Designing an antibody Fv against Bacillus cereus protein BCAH187_A4080

An asparagine at the start of a helix marks the centre of this site on BCAH187_A4080, a UPF0223 protein from Bacillus cereus. Both antibody chains converge on it, amid acidic side chains and a small hydrophobic patch. All structures and binding outcomes described here are computed predictions, not measurements.

Target sequence: MEYQYPLDYDWSNEEMVTIVKFYEAIEKAYEKGIVREELMGLYRRFKEIVPSKAEEKKIDKEFQEVSGYSIYRAIQKAKEIEEEKLVKM

Starting Fv: VH: EVQLVQSGAEVKKPGASVKVSCKASGYTFTYSIAHWVRQAPGQGLEWIGYIFNLVRLITYARKFQGRVTMTADTSTSTVYMELSSLRSEDTAVYYCARLDLRGDEIKVYWGQGTLVTVSS VL: DVQVTQSPSSLSASVGDRVTITCRSSQSVISPNGKNSLSWYLHKPGKAPQLLIYEASTRASGVPDRFSGSGSGTDFTLTISSLQPEDFATYYCQQQYKQTYTFGQGTKVEIK

This is the structural model for those sequences.
Amino acid sequence: MEYQYPLDYDWSNEEMVTIVKFYEAIEKAYEKGIVREELMGLYRRFKEIVPSKAEEKKIDKEFQEVSGYSIYRAIQKAKEIEEEKLVKM
Amino acid sequence: EVQLVQSGAEVKKPGASVKVSCKASGYTFTYSIAHWVRQAPGQGLEWIGYIFNLVRLITYARKFQGRVTMTADTSTSTVYMELSSLRSEDTAVYYCARLDLRGDEIKVYWGQGTLVTVSS
Amino acid sequence: DVQVTQSPSSLSASVGDRVTITCRSSQSVISPNGKNSLSWYLHKPGKAPQLLIYEASTRASGVPDRFSGSGSGTDFTLTISSLQPEDFATYYCQQQYKQTYTFGQGTKVEIK
């Protein structure tokens, strides 16, 4: 059983795929871990689509409501650890 | 190794419906969008709509809204397009196309086309 | 609805000629990430369409480098730098605006 990812239907279909890949990376960070560089790479692509801090916070809230996972906390954890290490929440 | 195989040609009378299938083999379509496109004799390519199952989005061109229904069977990697209330101007070759968005580049795979002839 | 107009509708050219086809959209096709959602397709009778260019200027895999795309926003160009006999076909631009896809009316290129 899957929850529905929060998406903005003004995004292109390619952008929606990029956003979904980023959501999957956050899930990996909470569930089994993800390499720092992989998570941060997907975050940079996410920020290209969602450059506004306000919109990012809105998406994080919506994602946390459906998943229980915080994008903000996962990214902060990634910033605190060394290159090539696993981000595990 | 990727193949899209469409159902065979159909002959229909005005007012009937047609349902065309498009089965994919050779990979899973998690990050793909299935489009339907047609070309009537002497005409250009015309987009009908798409189904983007990953995000549960189905969109139809305004011209076909109300007459077209698209569905997907993910267990068989098959998508369907049903066009109802057929008219002679619906005579065309109908193509399915899958845009594969898994990687950095966009790849498009096309079915072989399905001729639908509407005649009295 | 987005309107997409190609020019010219048809043309005749000789092998070796430089061919230019334009595509104009009633709406800008730049997505939030700055990419132009504009593709070019080649279509020959009896065959499925073939993707040539996507994102306005990126050549699809296996497409010869004589094909190039340019432009941004509402105005786009496909250029064939040196026309070859196998380039006889009808060319379509296709744009995406939000969730809607629209083909131009096509440009038939005939080799003389």

Antibody residues are labelled HC for the heavy chain or LC for the light chain, and unlabelled residues, such as the central Asn13, belong to the target. Numbering is sequential along each chain. Every round is made from, and compared with, the best design so far, called the template.

Round 1 puts histidine in place of HC Val55, which rests against Leu7, and glutamine in place of HC Leu101, which lies across Asn13, Glu14 and Val17. Predicted binding is reduced. The modelled complex is too uncertain to read new contacts from. Both mutations make a hydrophobic contact residue polar, a plausible cost, but their effects cannot be separated.

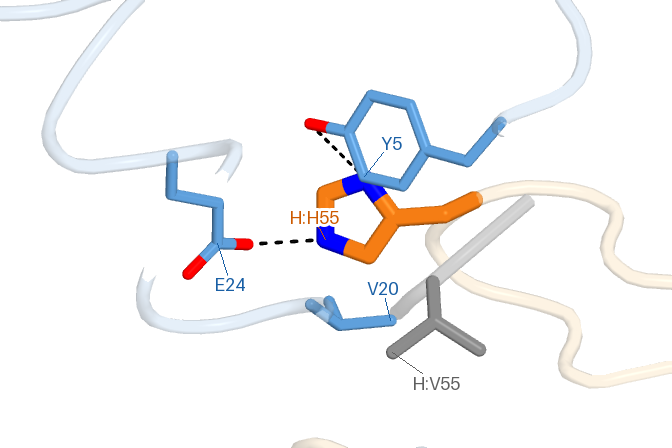
Histidine (orange) in place of HC Val55 (gray), with target Tyr5, Val20 and Glu24 (blue) and the old binder overlaid on the new pose. Only one of the repeated predictions is pictured each time, with dashes for its possible hydrogen bonds; some don't hold up in repeat predictions, and the text doesn't count them.

Round 2 tries glycine in place of LC Lys98, the CDR-L3 residue that forms a salt bridge with Asp10. The variant is a poorer predicted binder, with no reliable placement on the target. Glycine removes the positive charge and loosens the backbone, and either change could be responsible.

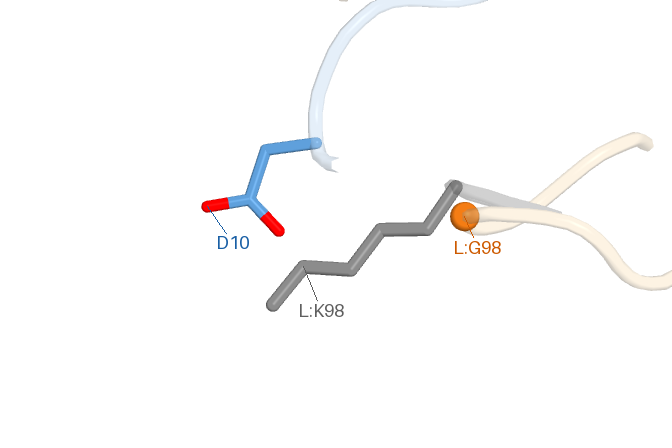
Glycine in place of LC Lys98, with target Asp10.

In round 3, threonine goes in place of HC Phe52, whose ring lies against Asn13 and Val17, and tryptophan in place of HC Arg102, whose backbone hydrogen-bonds to Lys21. Predicted binding is greatly reduced. The new pose is not dependable, so any reason is tentative: threonine may be too small to cover the helix as the ring does, or tryptophan may be hard to accommodate in CDR-H3.

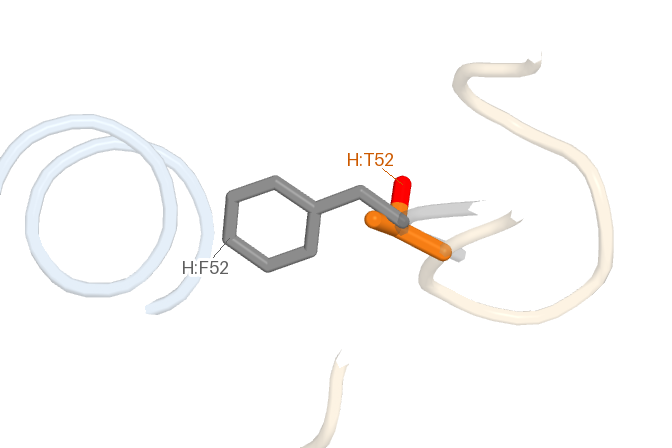
Threonine in place of HC Phe52, with the old binder overlaid on the new pose and no target residue near enough to draw.

Round 4 returns to the CDR-H2 contact with Leu7, using threonine in place of HC Val55. Predicted binding is essentially unchanged, and the starting design remains the template. Threonine keeps the Leu7 contact and also reaches Met16, while the light chain picks up contacts with Asn13, Glu14 and Glu48 to no evident benefit. Its branched shape resembles valine's, which probably explains the tolerance.

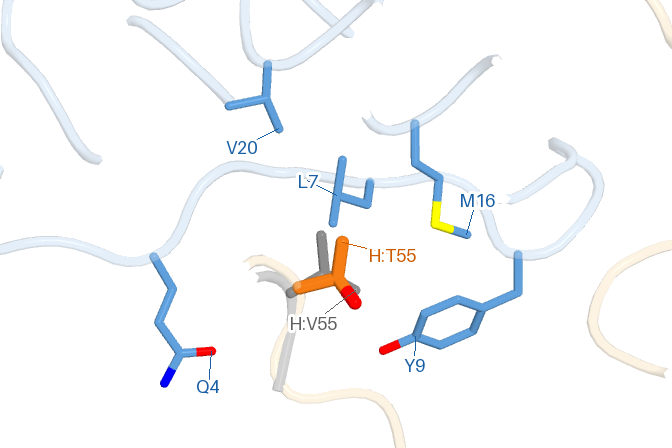
Threonine in place of HC Val55, with target residues including Leu7, Tyr9 and Met16.

Round 5 combines arginine in place of LC Glu55, which has no consistent target partner, with glutamate in place of LC Gln96, which sits against Ser12. Predicted binding is greatly improved, and both mutations enter the template. LC Arg55 forms a salt bridge from CDR-L2 to Glu14. LC Glu96 stays against Ser12 and hydrogen-bonds to the backbone and side chain of Asn13. The arginine may turn repulsion into attraction, and the glutamate may suit the exposed backbone amides at the start of the helix. This round alone cannot divide the credit.

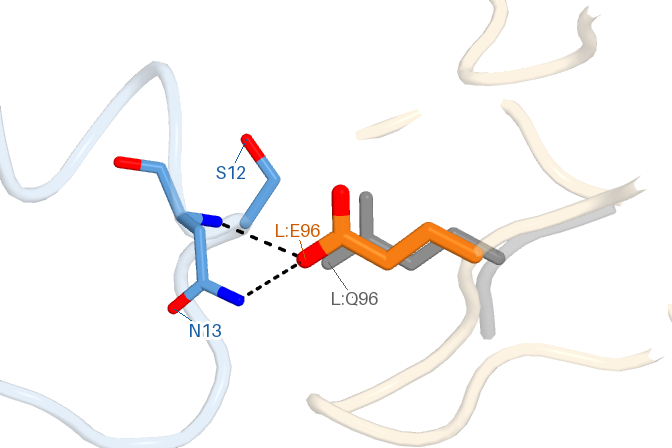
Glutamate in place of LC Gln96, with target Ser12 and Asn13.

Round 6 has valine in place of LC Asn33, which touches Glu15 and bonds to it through the antibody backbone, and leucine in place of LC Glu96, the partner of Ser12 and Asn13. The result is a much poorer predicted binder. LC Val33 contacts Glu48 and Ile49 instead of Glu15, and LC Leu96 only grazes Ser12 and Asn13. Hydrogen bonds vanish at both positions, and the new nonpolar contacts apparently do not compensate.

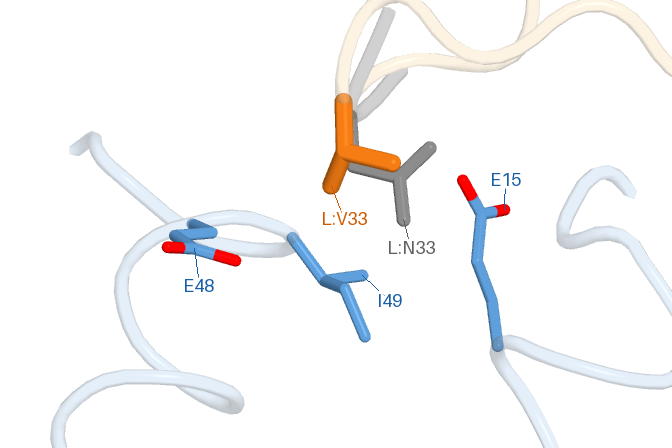
Valine in place of LC Asn33, with target Glu15, Glu48 and Ile49.

Round 7 introduces tyrosine in place of HC Leu57, which contacts Tyr9 and Met16, and histidine in place of LC Asn33, the CDR-L1 partner of Glu15. Predicted binding is reduced. The tyrosine lies against Leu7 and Tyr9 and bonds to the Leu7 backbone, while the histidine bonds to Glu15 and touches Ile49. Nearby, however, HC Tyr50 loses its hydrogen bond to Asn13, HC Phe52 leaves Asn13 and HC Leu54 leaves Val20. The larger rings may gain their contacts at the expense of the overall fit.

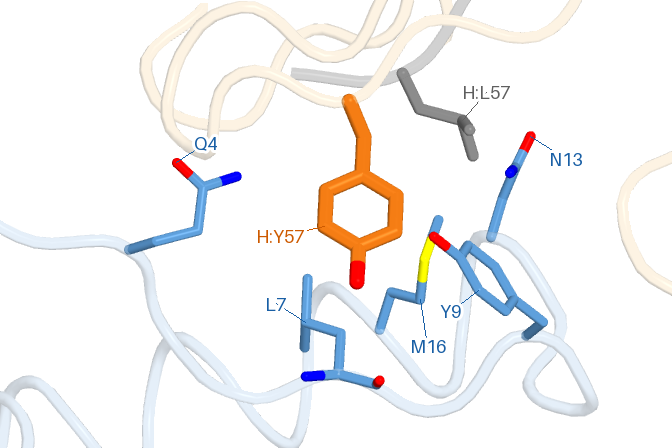
Tyrosine in place of HC Leu57, with target residues including Leu7, Tyr9 and Met16.

Round 8 sets valine in place of HC Leu54, which leans on Val20, and aspartate in place of LC Lys98, which pairs with Asp10. This design is a poorer predicted binder. The shorter valine scarcely reaches Met1 and Val20, and the aspartate finds no lasting partner. Losing the salt bridge is a likely cost, consistent with round 2, though looser packing could add to it.

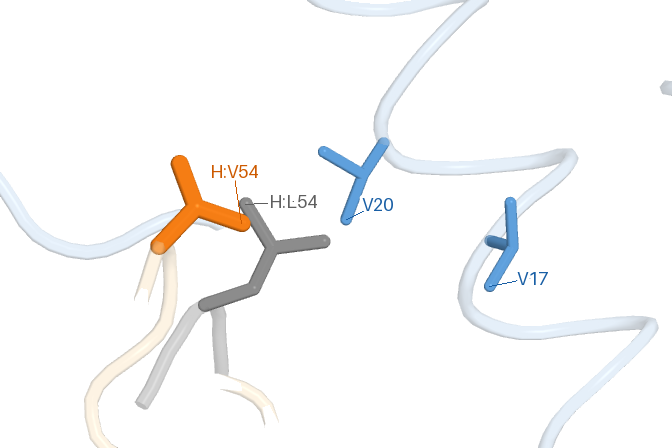
Valine in place of HC Leu54, with target Val17 and Val20.

Round 9 puts aspartate in place of HC Arg102, with its backbone bond to Lys21, and glutamate in place of LC Arg55, with its salt bridge to Glu14. Predicted binding is reduced. HC Asp102 makes no stable contact, and LC Glu55 brings a negative charge close to Glu14. Trading two basic residues for acidic ones probably works against so acidic a site, although neither mutation is tested alone.

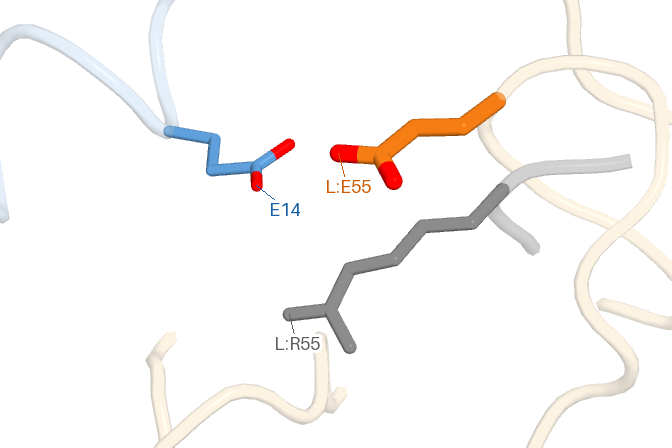
Glutamate in place of LC Arg55, with target Glu14.

Round 10 tests alanine in place of LC Ser31, which hydrogen-bonds to Glu15. Predicted binding is about the same, so the template keeps its serine. Alanine only brushes Ser12 and Glu15, while LC Pro32 gains contact with Asp10 and HC Arg56 with Met1 and Gln4. The serine's bond may be worth little in competition with water, or these gains may offset its loss.

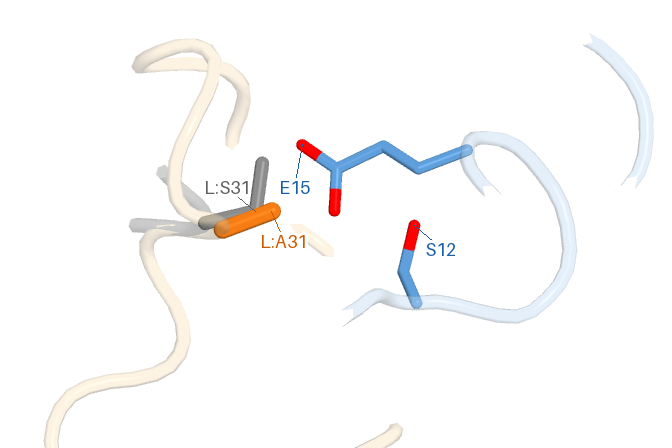
Alanine in place of LC Ser31, with target Ser12 and Glu15.

Round 11 uses arginine in place of HC Leu54, the CDR-H2 residue resting on Val20. The variant is a better predicted binder and becomes the template. Arginine retains the Val20 contact and adds a hydrogen bond to Tyr5 and a salt bridge with Glu24. Its long hydrocarbon stem appears to do leucine's job while its charged tip reaches polar groups beyond the hydrophobic patch.

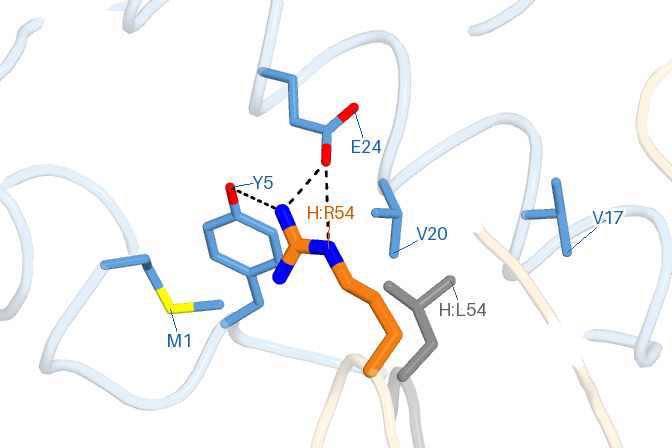
Arginine in place of HC Leu54, with target residues including Tyr5, Val20 and Glu24.

Round 12 pairs leucine in place of HC Ile106, which touches Glu14, with alanine in place of LC Ser31, which bonds to Glu15. Predicted binding is slightly improved, and both mutations are carried forward. Leucine still touches Glu14, and alanine again makes only glancing contact. The backbone bond to Lys21 passes from HC Arg102 to HC Leu101, and HC Ile33 gains contact with Val17. Since the alanine is neutral in round 10, a small adjustment of CDR-H3 around the leucine may be the cause, but the templates differ, so this remains uncertain.

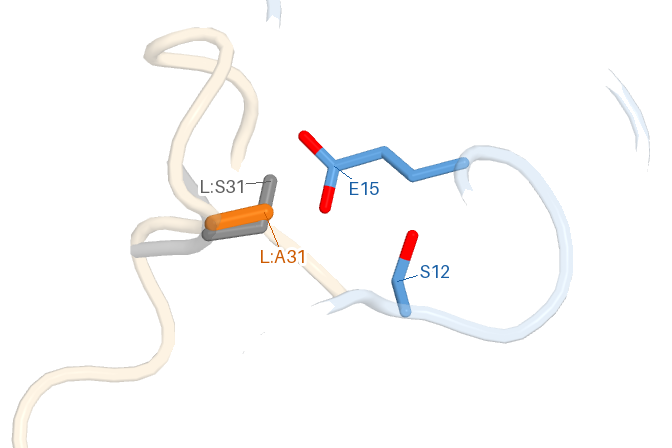
Alanine in place of LC Ser31, shown with Ser12 and Glu15 of the target.

Round 13 has leucine in place of HC Arg54, the partner of Tyr5 and Glu24, and phenylalanine in place of HC Leu99, which just skims Asn13. Predicted binding is reduced. HC Leu54 hardly meets Val20 or Glu24, and HC Phe99 has no persistent contact. HC His35 also loses a hydrogen bond to Asn13. Removal of the arginine's polar interactions is a likely cause, in line with round 11, though the bulkier ring may contribute.

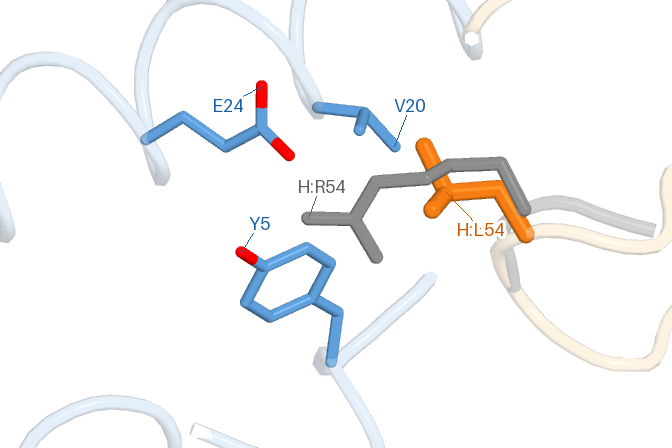
Leucine in place of HC Arg54, with target Tyr5, Val20 and Glu24.

Round 14 puts glutamine in place of LC Glu96, which lies against Ser12 and bonds to the Asn13 backbone. The variant is a far poorer predicted binder. Glutamine makes the same contacts, so these do not explain the result, although HC Tyr31 and HC Leu101 both lose touch with Val17. The two side chains are nearly the same size, which points to charge. A carboxylate generally accepts stronger hydrogen bonds than an amide and may complement the partial positive charge at the helix's amino end.

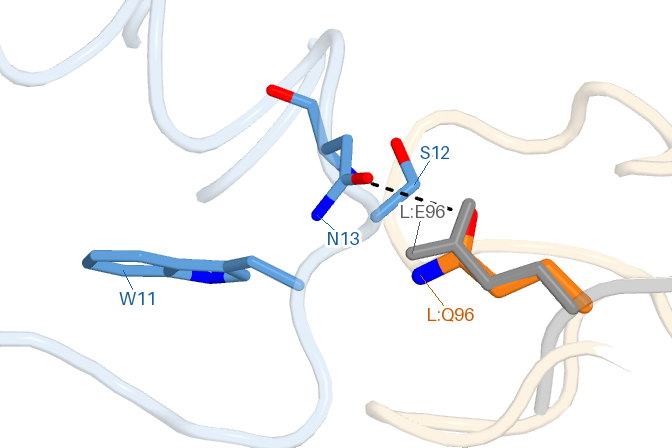
Glutamine in place of LC Glu96, with target Trp11, Ser12 and Asn13.

The best design overall comes from round 12 and is a far better predicted binder than the starting Fv. It differs from the start in having HC Arg54, HC Leu106, LC Ala31, LC Arg55 and LC Glu96.

Final Fv: VH: EVQLVQSGAEVKKPGASVKVSCKASGYTFTYSIAHWVRQAPGQGLEWIGYIFNRVRLITYARKFQGRVTMTADTSTSTVYMELSSLRSEDTAVYYCARLDLRGDELKVYWGQGTLVTVSS VL: DVQVTQSPSSLSASVGDRVTITCRSSQSVIAPNGKNSLSWYLHKPGKAPQLLIYRASTRASGVPDRFSGSGSGTDFTLTISSLQPEDFATYYCQQEYKQTYTFGQGTKVEIK

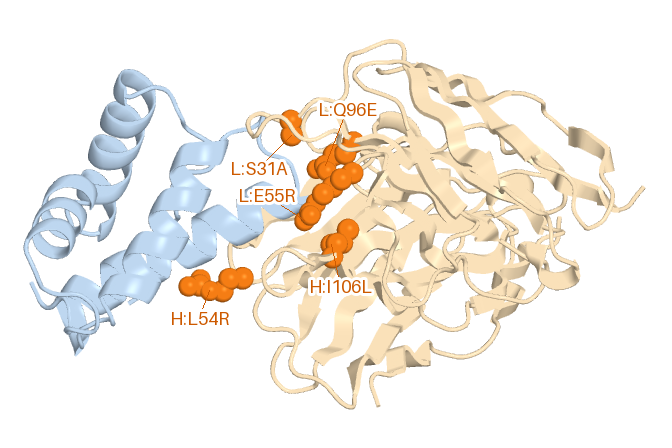
The final complex, with the target pale blue, the binder pale orange and the side chains that differ from the start as orange spheres.

Against this target, the predictions favor precisely placed charges around a well-packed helix. Single mutations give the clearest support to glutamate at LC 96 beside the Asn13 backbone, arginine at HC 54 reaching Tyr5 and Glu24, and lysine at LC 98 facing Asp10. Arginine at LC 55 opposite Glu14 fits the same pattern, though its evidence comes only from paired mutations.

The modelled core uses aromatic and aliphatic side chains, with HC Tyr31, HC Ile33, HC Phe52 and HC Leu101 covering Val17 and its neighbours. HC His35 and LC Tyr101 hydrogen-bond to Asn13, and LC Asn33 to Glu15. Small changes are tolerated at LC 31, HC 55 and HC 106. The predictions disfavor neutral replacements for LC Glu96 and acidic residues facing Asp10 or Glu14. Less certainly, they also disfavor polar replacements for HC Phe52 or HC Leu101 and larger rings at HC 57, HC 99 or LC 33.